Nanobody design against a PepSY domain-containing protein from Rhodospirillales

Target sequence: MHRRLLLAGLMLALPARAQPLLPLPEAVRRVEARYLGRMIEAEVVPGRYHEMTPVVYELRWLTPRGDVLRIRVSAVDGALLDVNGQGMLEARRP

Starting nanobody, numbered sequentially rather than by an antibody scheme: QVQLVESGGGLVQAGGSLRLSCAASGYTSGIINMGWYRQAPGKERELVAGIAIRPSIQYYADSVKGRFTISRDNAKNTVYLQMNSLKPEDTAVYYCAARVRREIYQLYWGQGTQVTVSS

Predicted structure:
Amino acid sequence: MHRRLLLAGLMLALPARAQPLLPLPEAVRRVEARYLGRMIEAEVVPGRYHEMTPVVYELRWLTPRGDVLRIRVSAVDGALLDVNGQGMLEARRP
Amino acid sequence: QVQLVESGGGLVQAGGSLRLSCAASGYTSGIINMGWYRQAPGKERELVAGIAIRPSIQYYADSVKGRFTISRDNAKNTVYLQMNSLKPEDTAVYYCAARVRREIYQLYWGQGTQVTVSS
Repeated sequence: MHRRLLLAGLMLALPARAQPLLPLPEAVRRVEARYLGRMIEAEVVPGRYHEMTPVVYELRWLTPRGDVLRIRVSAVDGALLDVNGQGMLEARRP
Repeated sequence: QVQLVESGGGLVQAGGSLRLSCAASGYTSGIINMGWYRQAPGKERELVAGIAIRPSIQYYADSVKGRFTISRDNAKNTVYLQMNSLKPEDTAVYYCAARVRREIYQLYWGQGTQVTVSS
């Protein structure tokens, strides 16, 4: 169940006890602190049960070498949850 | 080194209440969030409720929303799960879990506490 309804939930209903989600630019800055490259795509998806977050930004991340990583970031607290793809080790900042 | 100790499980009749506690210790960096999972016999472990610390945000599985409340005691790094209007399908082993700042790819788990809800 991954869809834009989670973003629309912020536009359609006011949560009674929840904080707003981390803005996407802030999530991107968290990834930029750890990985070289840039975001080329983002999607808001449900968290997996082991990720302990209801909402995740799933990013496609273009590295300087031209590899595309998939990076998952908690949309609640900005935690990096997963980094997957060829070139992930070369793309990590020292 | 990070240890999570659950308590408060037991046997209760349907419609009853239980309060689970989870105390965290041994962490060398701050806790980012804590939560409760459960695993019923023959089923996969599932997230029940979680609480992020900064900012403070609670979230719940649909199956428990409105019946369970997660909270924390800031002074003791302890989280609680108040479970009201319990149903037989809430029967499971309940596990506390935590994520800490410097180990973001890892969840720490408690040993679990049994909750049994009889008809």

All structures here were modeled, and every statement about binding is a prediction drawn from those models rather than a measurement.

The first variant, P55V in CDR2, was expected to be a stronger binder than the starting design. The start had no reliable pose, whereas this variant docked with the binder's V55 grazing target V76 and D77. So light a contact hardly explains the gain, and removing proline's backbone constraint may have mattered more. The variant became the current lead.

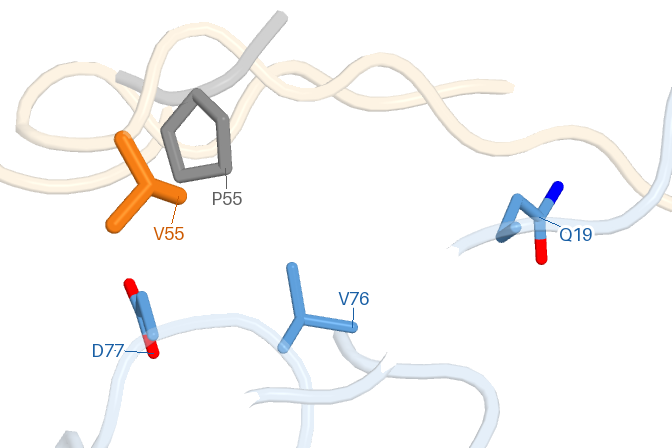
P55V near target Q19, V76 and D77, with the old side chain in gray, the new one in orange and target residues in blue. Dashes in these pictures mark polar contacts in a single prediction; the text follows the consensus of the predictions, so the two can differ.

R101E, in CDR3, was also predicted to strengthen binding and was carried forward. Neither side chain made steady contact with the target. Elsewhere, the binder's R54 lost a hydrogen bond to the backbone of target D77, but also escaped a close, like-charge approach to target R30. Relief of that repulsion may have helped, though the link is indirect.

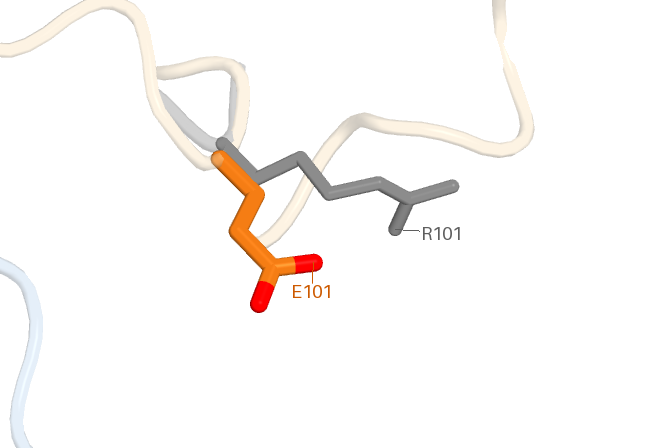
R101E, with no target residue close enough to be drawn.

With Y59Q in CDR2, the nanobody was expected to be a far weaker binder than the current lead. The tyrosine had donated a hydrogen bond to the backbone of target M52 and packed against T53, P54 and V76. With glutamine, no dependable pose emerged. Glutamine can hydrogen-bond too, so the missing ingredient was probably the broad, rigid ring.

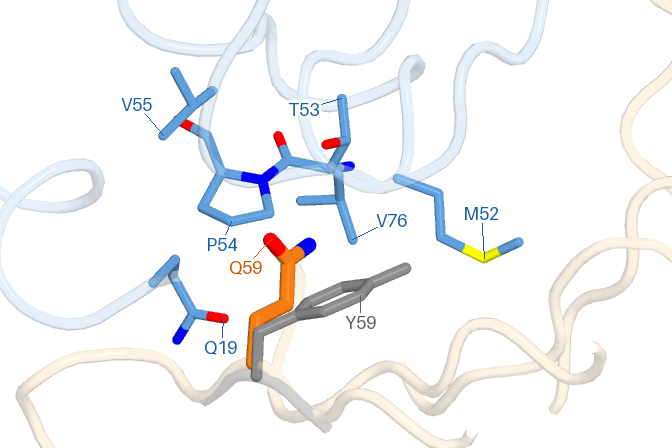
Y59Q laid onto the earlier design's pose, with target Q19, M52, T53, P54, V55 and V76.

L107I in CDR3 gave a weaker predicted binder. Leucine had rested against target H50 and M52, while isoleucine, which branches closer to the backbone, kept only H50. New contacts formed elsewhere, but the binder's Y59 left target T53 and its R99 lost a hydrogen bond to the target's E51 backbone. Shape seemed to matter here as well as hydrophobicity.

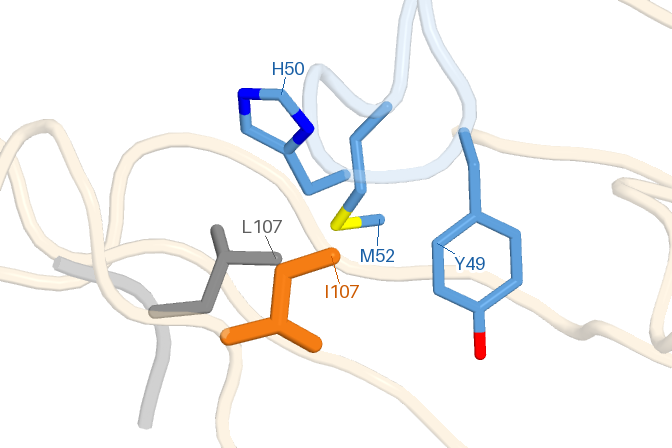
L107I beside target Y49, H50 and M52.

I104W, also in CDR3, left predicted binding about the same. Isoleucine had packed against target L80, and tryptophan extended that contact to L81 and D82. However, the binder's neighboring Y105 lost its own packing on D82, so the larger ring may simply have traded one contact for another. The current lead kept I104.

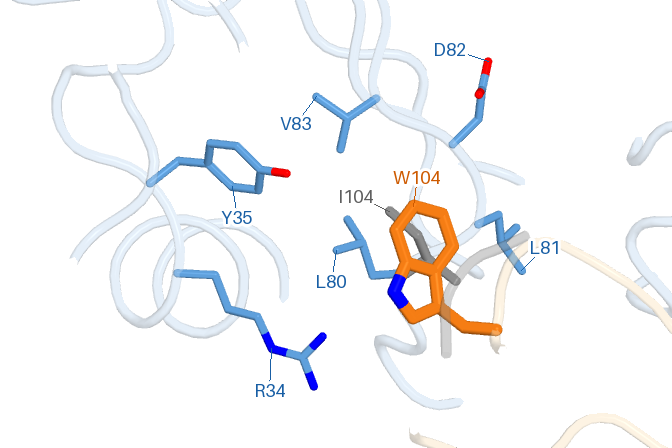
I104W among target R34, Y35, L80, L81, D82 and V83.

The CDR1 mutation G35S was expected to make a much weaker binder. Glycine had only brushed target M52, yet with serine the model could not place the nanobody reliably. The absence of a side chain may be what left room for the target's methionine.

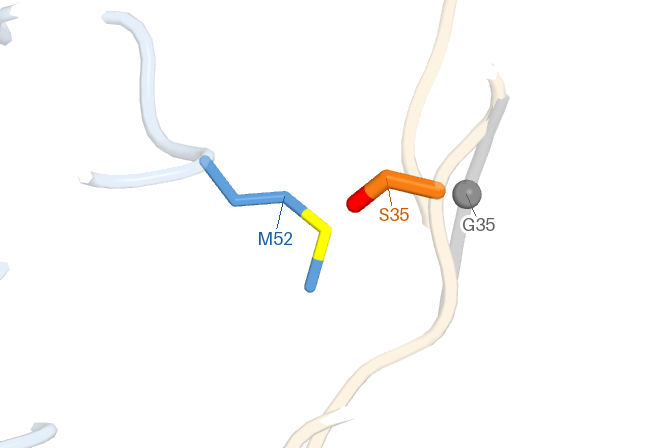
G35S laid onto the earlier design's pose, next to target M52.

Predicted binding also fell steeply with A98P, at the base of CDR3. Alanine had made slight contact with target M52, and the proline variant had no convincing pose. Proline restricts the backbone and removes an amide hydrogen, which could have distorted the strand leading into the loop.

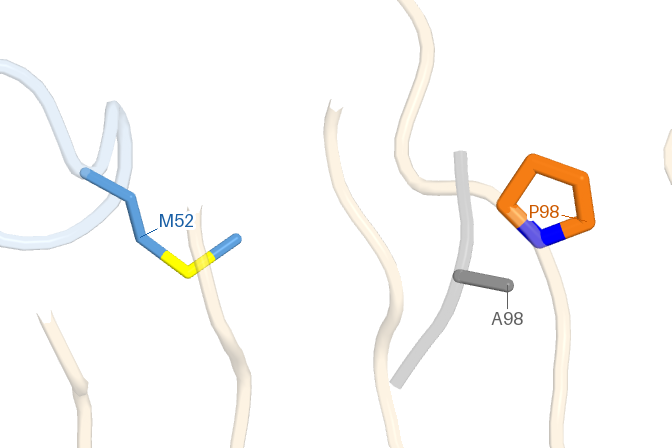
A98P next to target M52.

Y105A in CDR3 was expected to be a stronger binder. Tyrosine had packed on target D82 and hydrogen-bonded to the backbone of V83. Alanine gave up both and instead made a backbone-to-backbone hydrogen bond with target L81. The binder's R99 gained packing on L81, and its I104 on D82 and V83. Removing the ring apparently let the loop settle against this target strand. The variant became the current lead, now carrying P55V, R101E and Y105A.

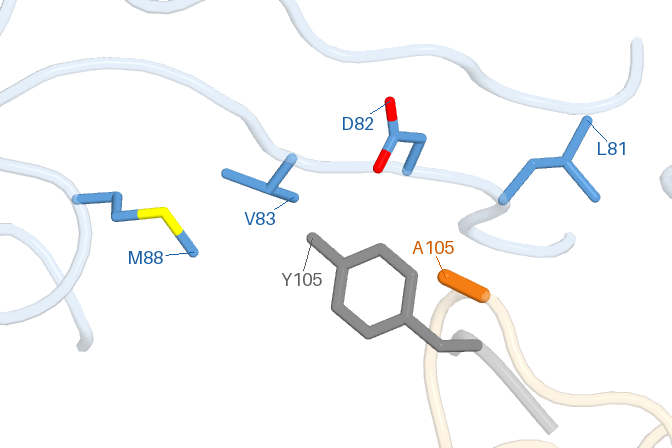
Y105A beside target L81, D82, V83 and M88.

Against that lead, E103W in CDR3 was a far weaker predicted binder. Glutamate had no lasting target contact, whereas tryptophan packed on target R34 and R92 and hydrogen-bonded to Y35. Salt bridges also appeared, from binder R99 to target D77 and from binder E101 to target R34. But the binder's A105 lost its backbone bond to target L81, and its I32 left target A79. The new contacts seem to have come at the expense of a better fit along the strand.

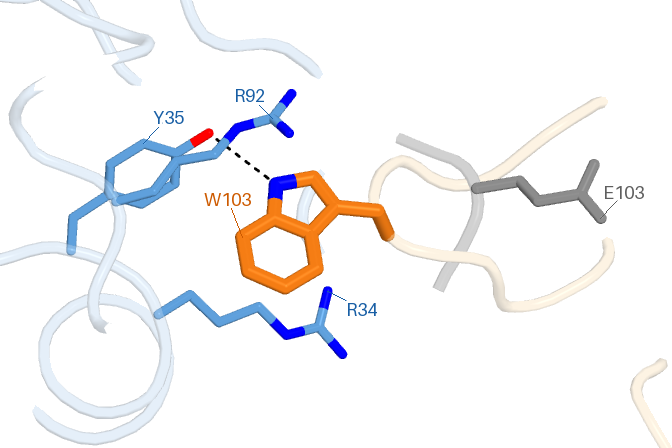
E103W with target R34, Y35 and R92.

L107S was expected to weaken binding greatly. Leucine had packed on target H50, which the small, polar serine scarcely reached. Contacts shifted around target M52, with binder A97 and R99 gaining packing as framework L47 lost it. Binder R99 formed a salt bridge to target D77, but N33 lost its hydrogen bond there and I32 its hold on target A79. Together with L107I, this suggested a need for leucine's reach and shape.

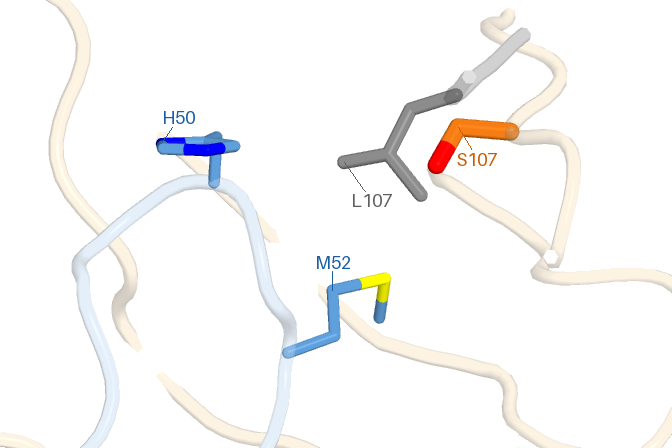
L107S beside target H50 and M52.

For N33V in CDR1, the prediction was again a much weaker binder. Asparagine had both packed on target M52 and hydrogen-bonded to D77. Valine kept the packing but had no polar group to offer the aspartate, a likely cause of the drop. Binder I32, V55 and I104 also lost packing on target A79, D77 and V83, respectively.

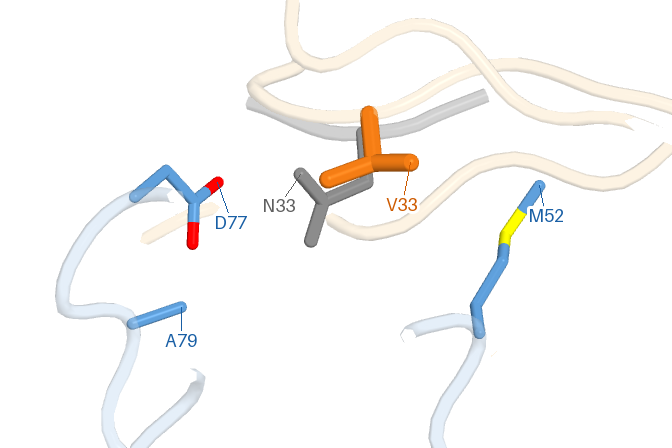
N33V with target M52, D77 and A79.

R99W in CDR3 sharply reduced predicted binding. Arginine had hydrogen-bonded to the backbone of target E51 while lying against L81, a double role suited to a long, flexible side chain with a polar tip. The rigid, bulky tryptophan presumably could not do the same, and the variant had no reliable pose.

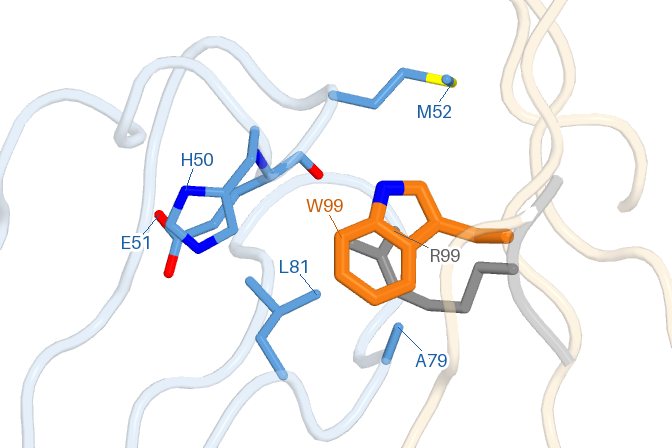
R99W among target H50, E51, M52, A79 and L81.

The CDR2 variant Q58P was expected to bind far more weakly. Glutamine had no steady target contact, and proline only skimmed target Q19. The losses lay elsewhere, as binder V55 left target D77, I57 left Q19 and I104 left V83. Proline probably bent the backbone that positions its CDR2 neighbors.

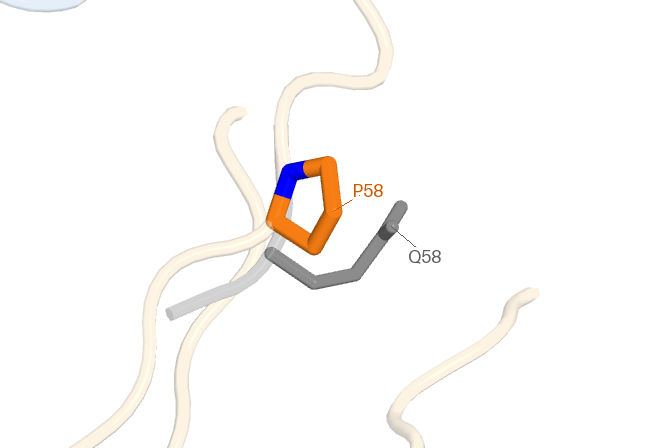
Q58P, with no target residue near enough to be shown.

R99H produced a much weaker predicted binder. Histidine packed on target E51 and M52 but kept neither arginine's bond to the E51 backbone nor its contact with L81. Despite new contacts elsewhere, binder I57 lost target Q19 and V76, and Y59 lost T53. With both a smaller and a larger ring faring badly, arginine's length and flexibility looked important.

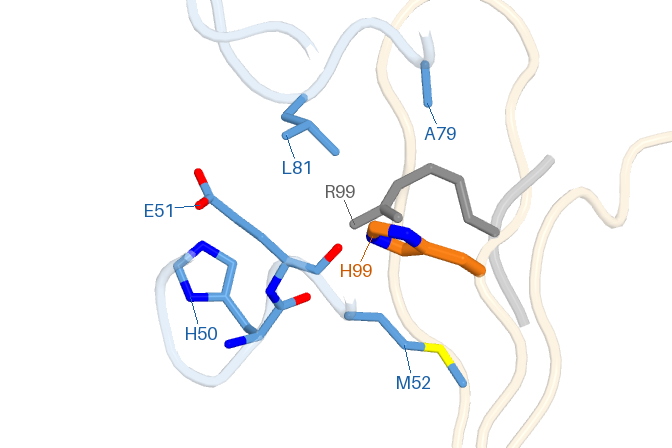
R99H among target H50, E51, M52, A79 and L81.

With G35V, the expectation was a far weaker binder. Glycine's light touch on target M52 gave way to a model with no trustworthy pose. Since hydrophobic valine fared like polar serine, crowding was a likelier explanation than polarity.

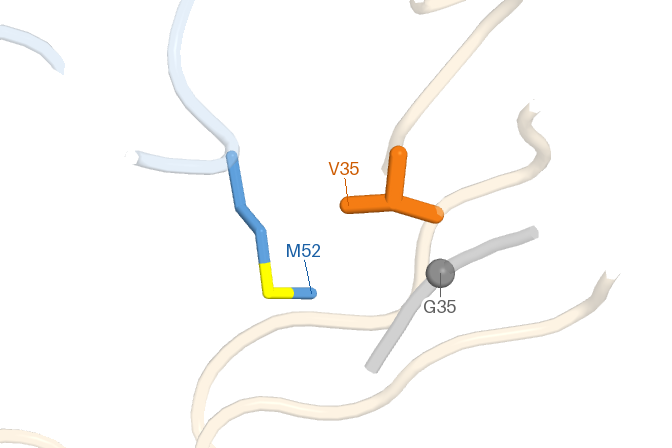
G35V next to target M52.

I104T was expected to be a weaker binder than the current lead. By now the isoleucine packed across target R34, L80, L81, D82 and V83, and threonine retained only L81. Binder I32 and I57 also lost target A79 and Q19, respectively. Given that tryptophan had been tolerated in an earlier lead, the position appeared to need hydrophobic bulk more than one exact shape.

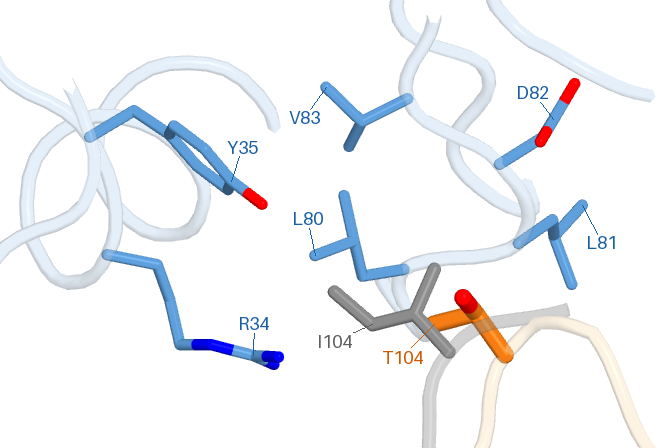
I104T among target R34, Y35, L80, L81, D82 and V83.

Y59S brought a large fall in predicted binding. Tyrosine had hydrogen-bonded to the backbone of target M52 and covered M52, T53 and P54, while serine merely grazed P54. A new bond from binder R99 to the target's H50 backbone did not compensate. As with glutamine, a polar group without the ring seemed insufficient.

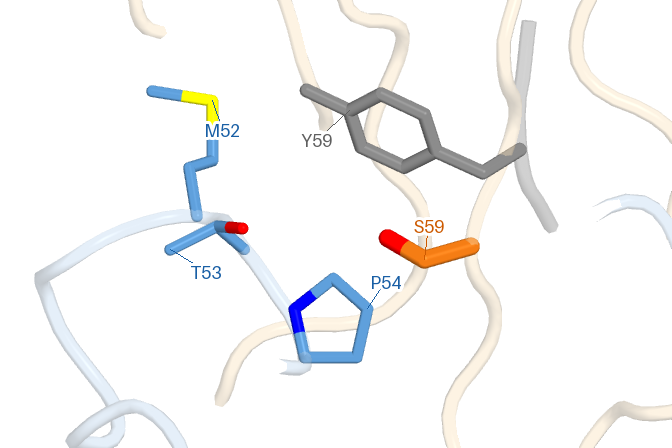
Y59S beside target M52, T53 and P54.

G35R, too, was expected to be a much weaker binder. Where glycine had sat lightly against target M52, arginine left the complex without a dependable pose. Small, branched and long side chains had all done this, consistent with a lack of space, although an effect on the nanobody's own fold could not be excluded.

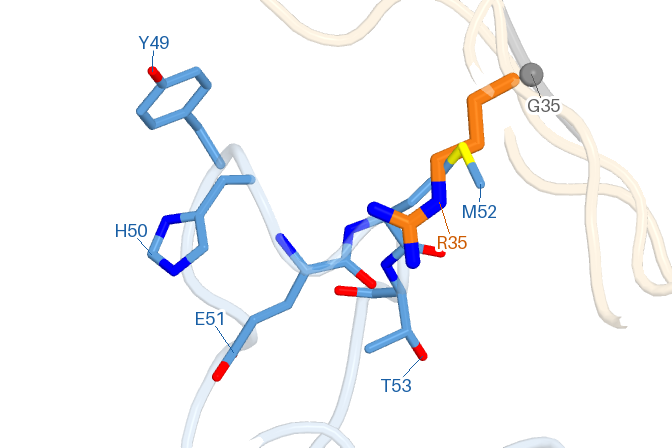
G35R laid onto the earlier design's pose, with target Y49, H50, E51, M52 and T53.

The best design overall combined P55V, R101E and Y105A. It was expected to be a far stronger binder than the start, although its modeled interface was only moderately confident.

Final sequence: QVQLVESGGGLVQAGGSLRLSCAASGYTSGIINMGWYRQAPGKERELVAGIAIRVSIQYYADSVKGRFTISRDNAKNTVYLQMNSLKPEDTAVYYCAARVEREIAQLYWGQGTQVTVSS

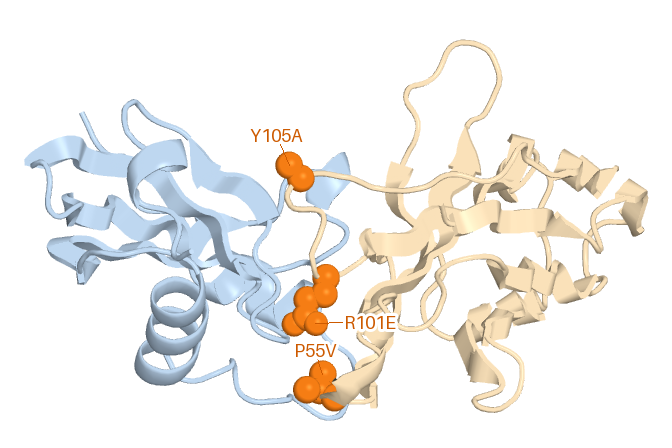
The final complex, with the target in pale blue, the binder in pale orange and the side chains that differ from the start as orange spheres.

The predictions favored a binder that surrounds target M52 and holds the backbone nearby. That meant tyrosine at binder position 59 to bond to M52 and cover T53 and P54, arginine at 99 to span the target's E51 backbone and L81, and asparagine at 33 to touch M52 while bonding to D77. Leucine at 107 suited target H50, and glycine at 35 apparently left the necessary room. The binder's framework Y37 and L47 also met M52, while its I32, A52 and I57 lay against target A79, D77 and V76, respectively, but none of these was varied.

Along target L80 to V83, the models preferred a sizable hydrophobic residue at binder position 104 and a small one at 105, allowing a backbone bond to L81. They also favored valine over proline at 55 and glutamate over arginine at 101. They disfavored any tested side chain at 35, proline at 58 or 98, rings at 99, tryptophan at 103, valine at 33, and smaller polar replacements at 59, 104 or 107. Extra contacts were not enough to improve predicted binding when those around target M52, D77 and L81 were lost.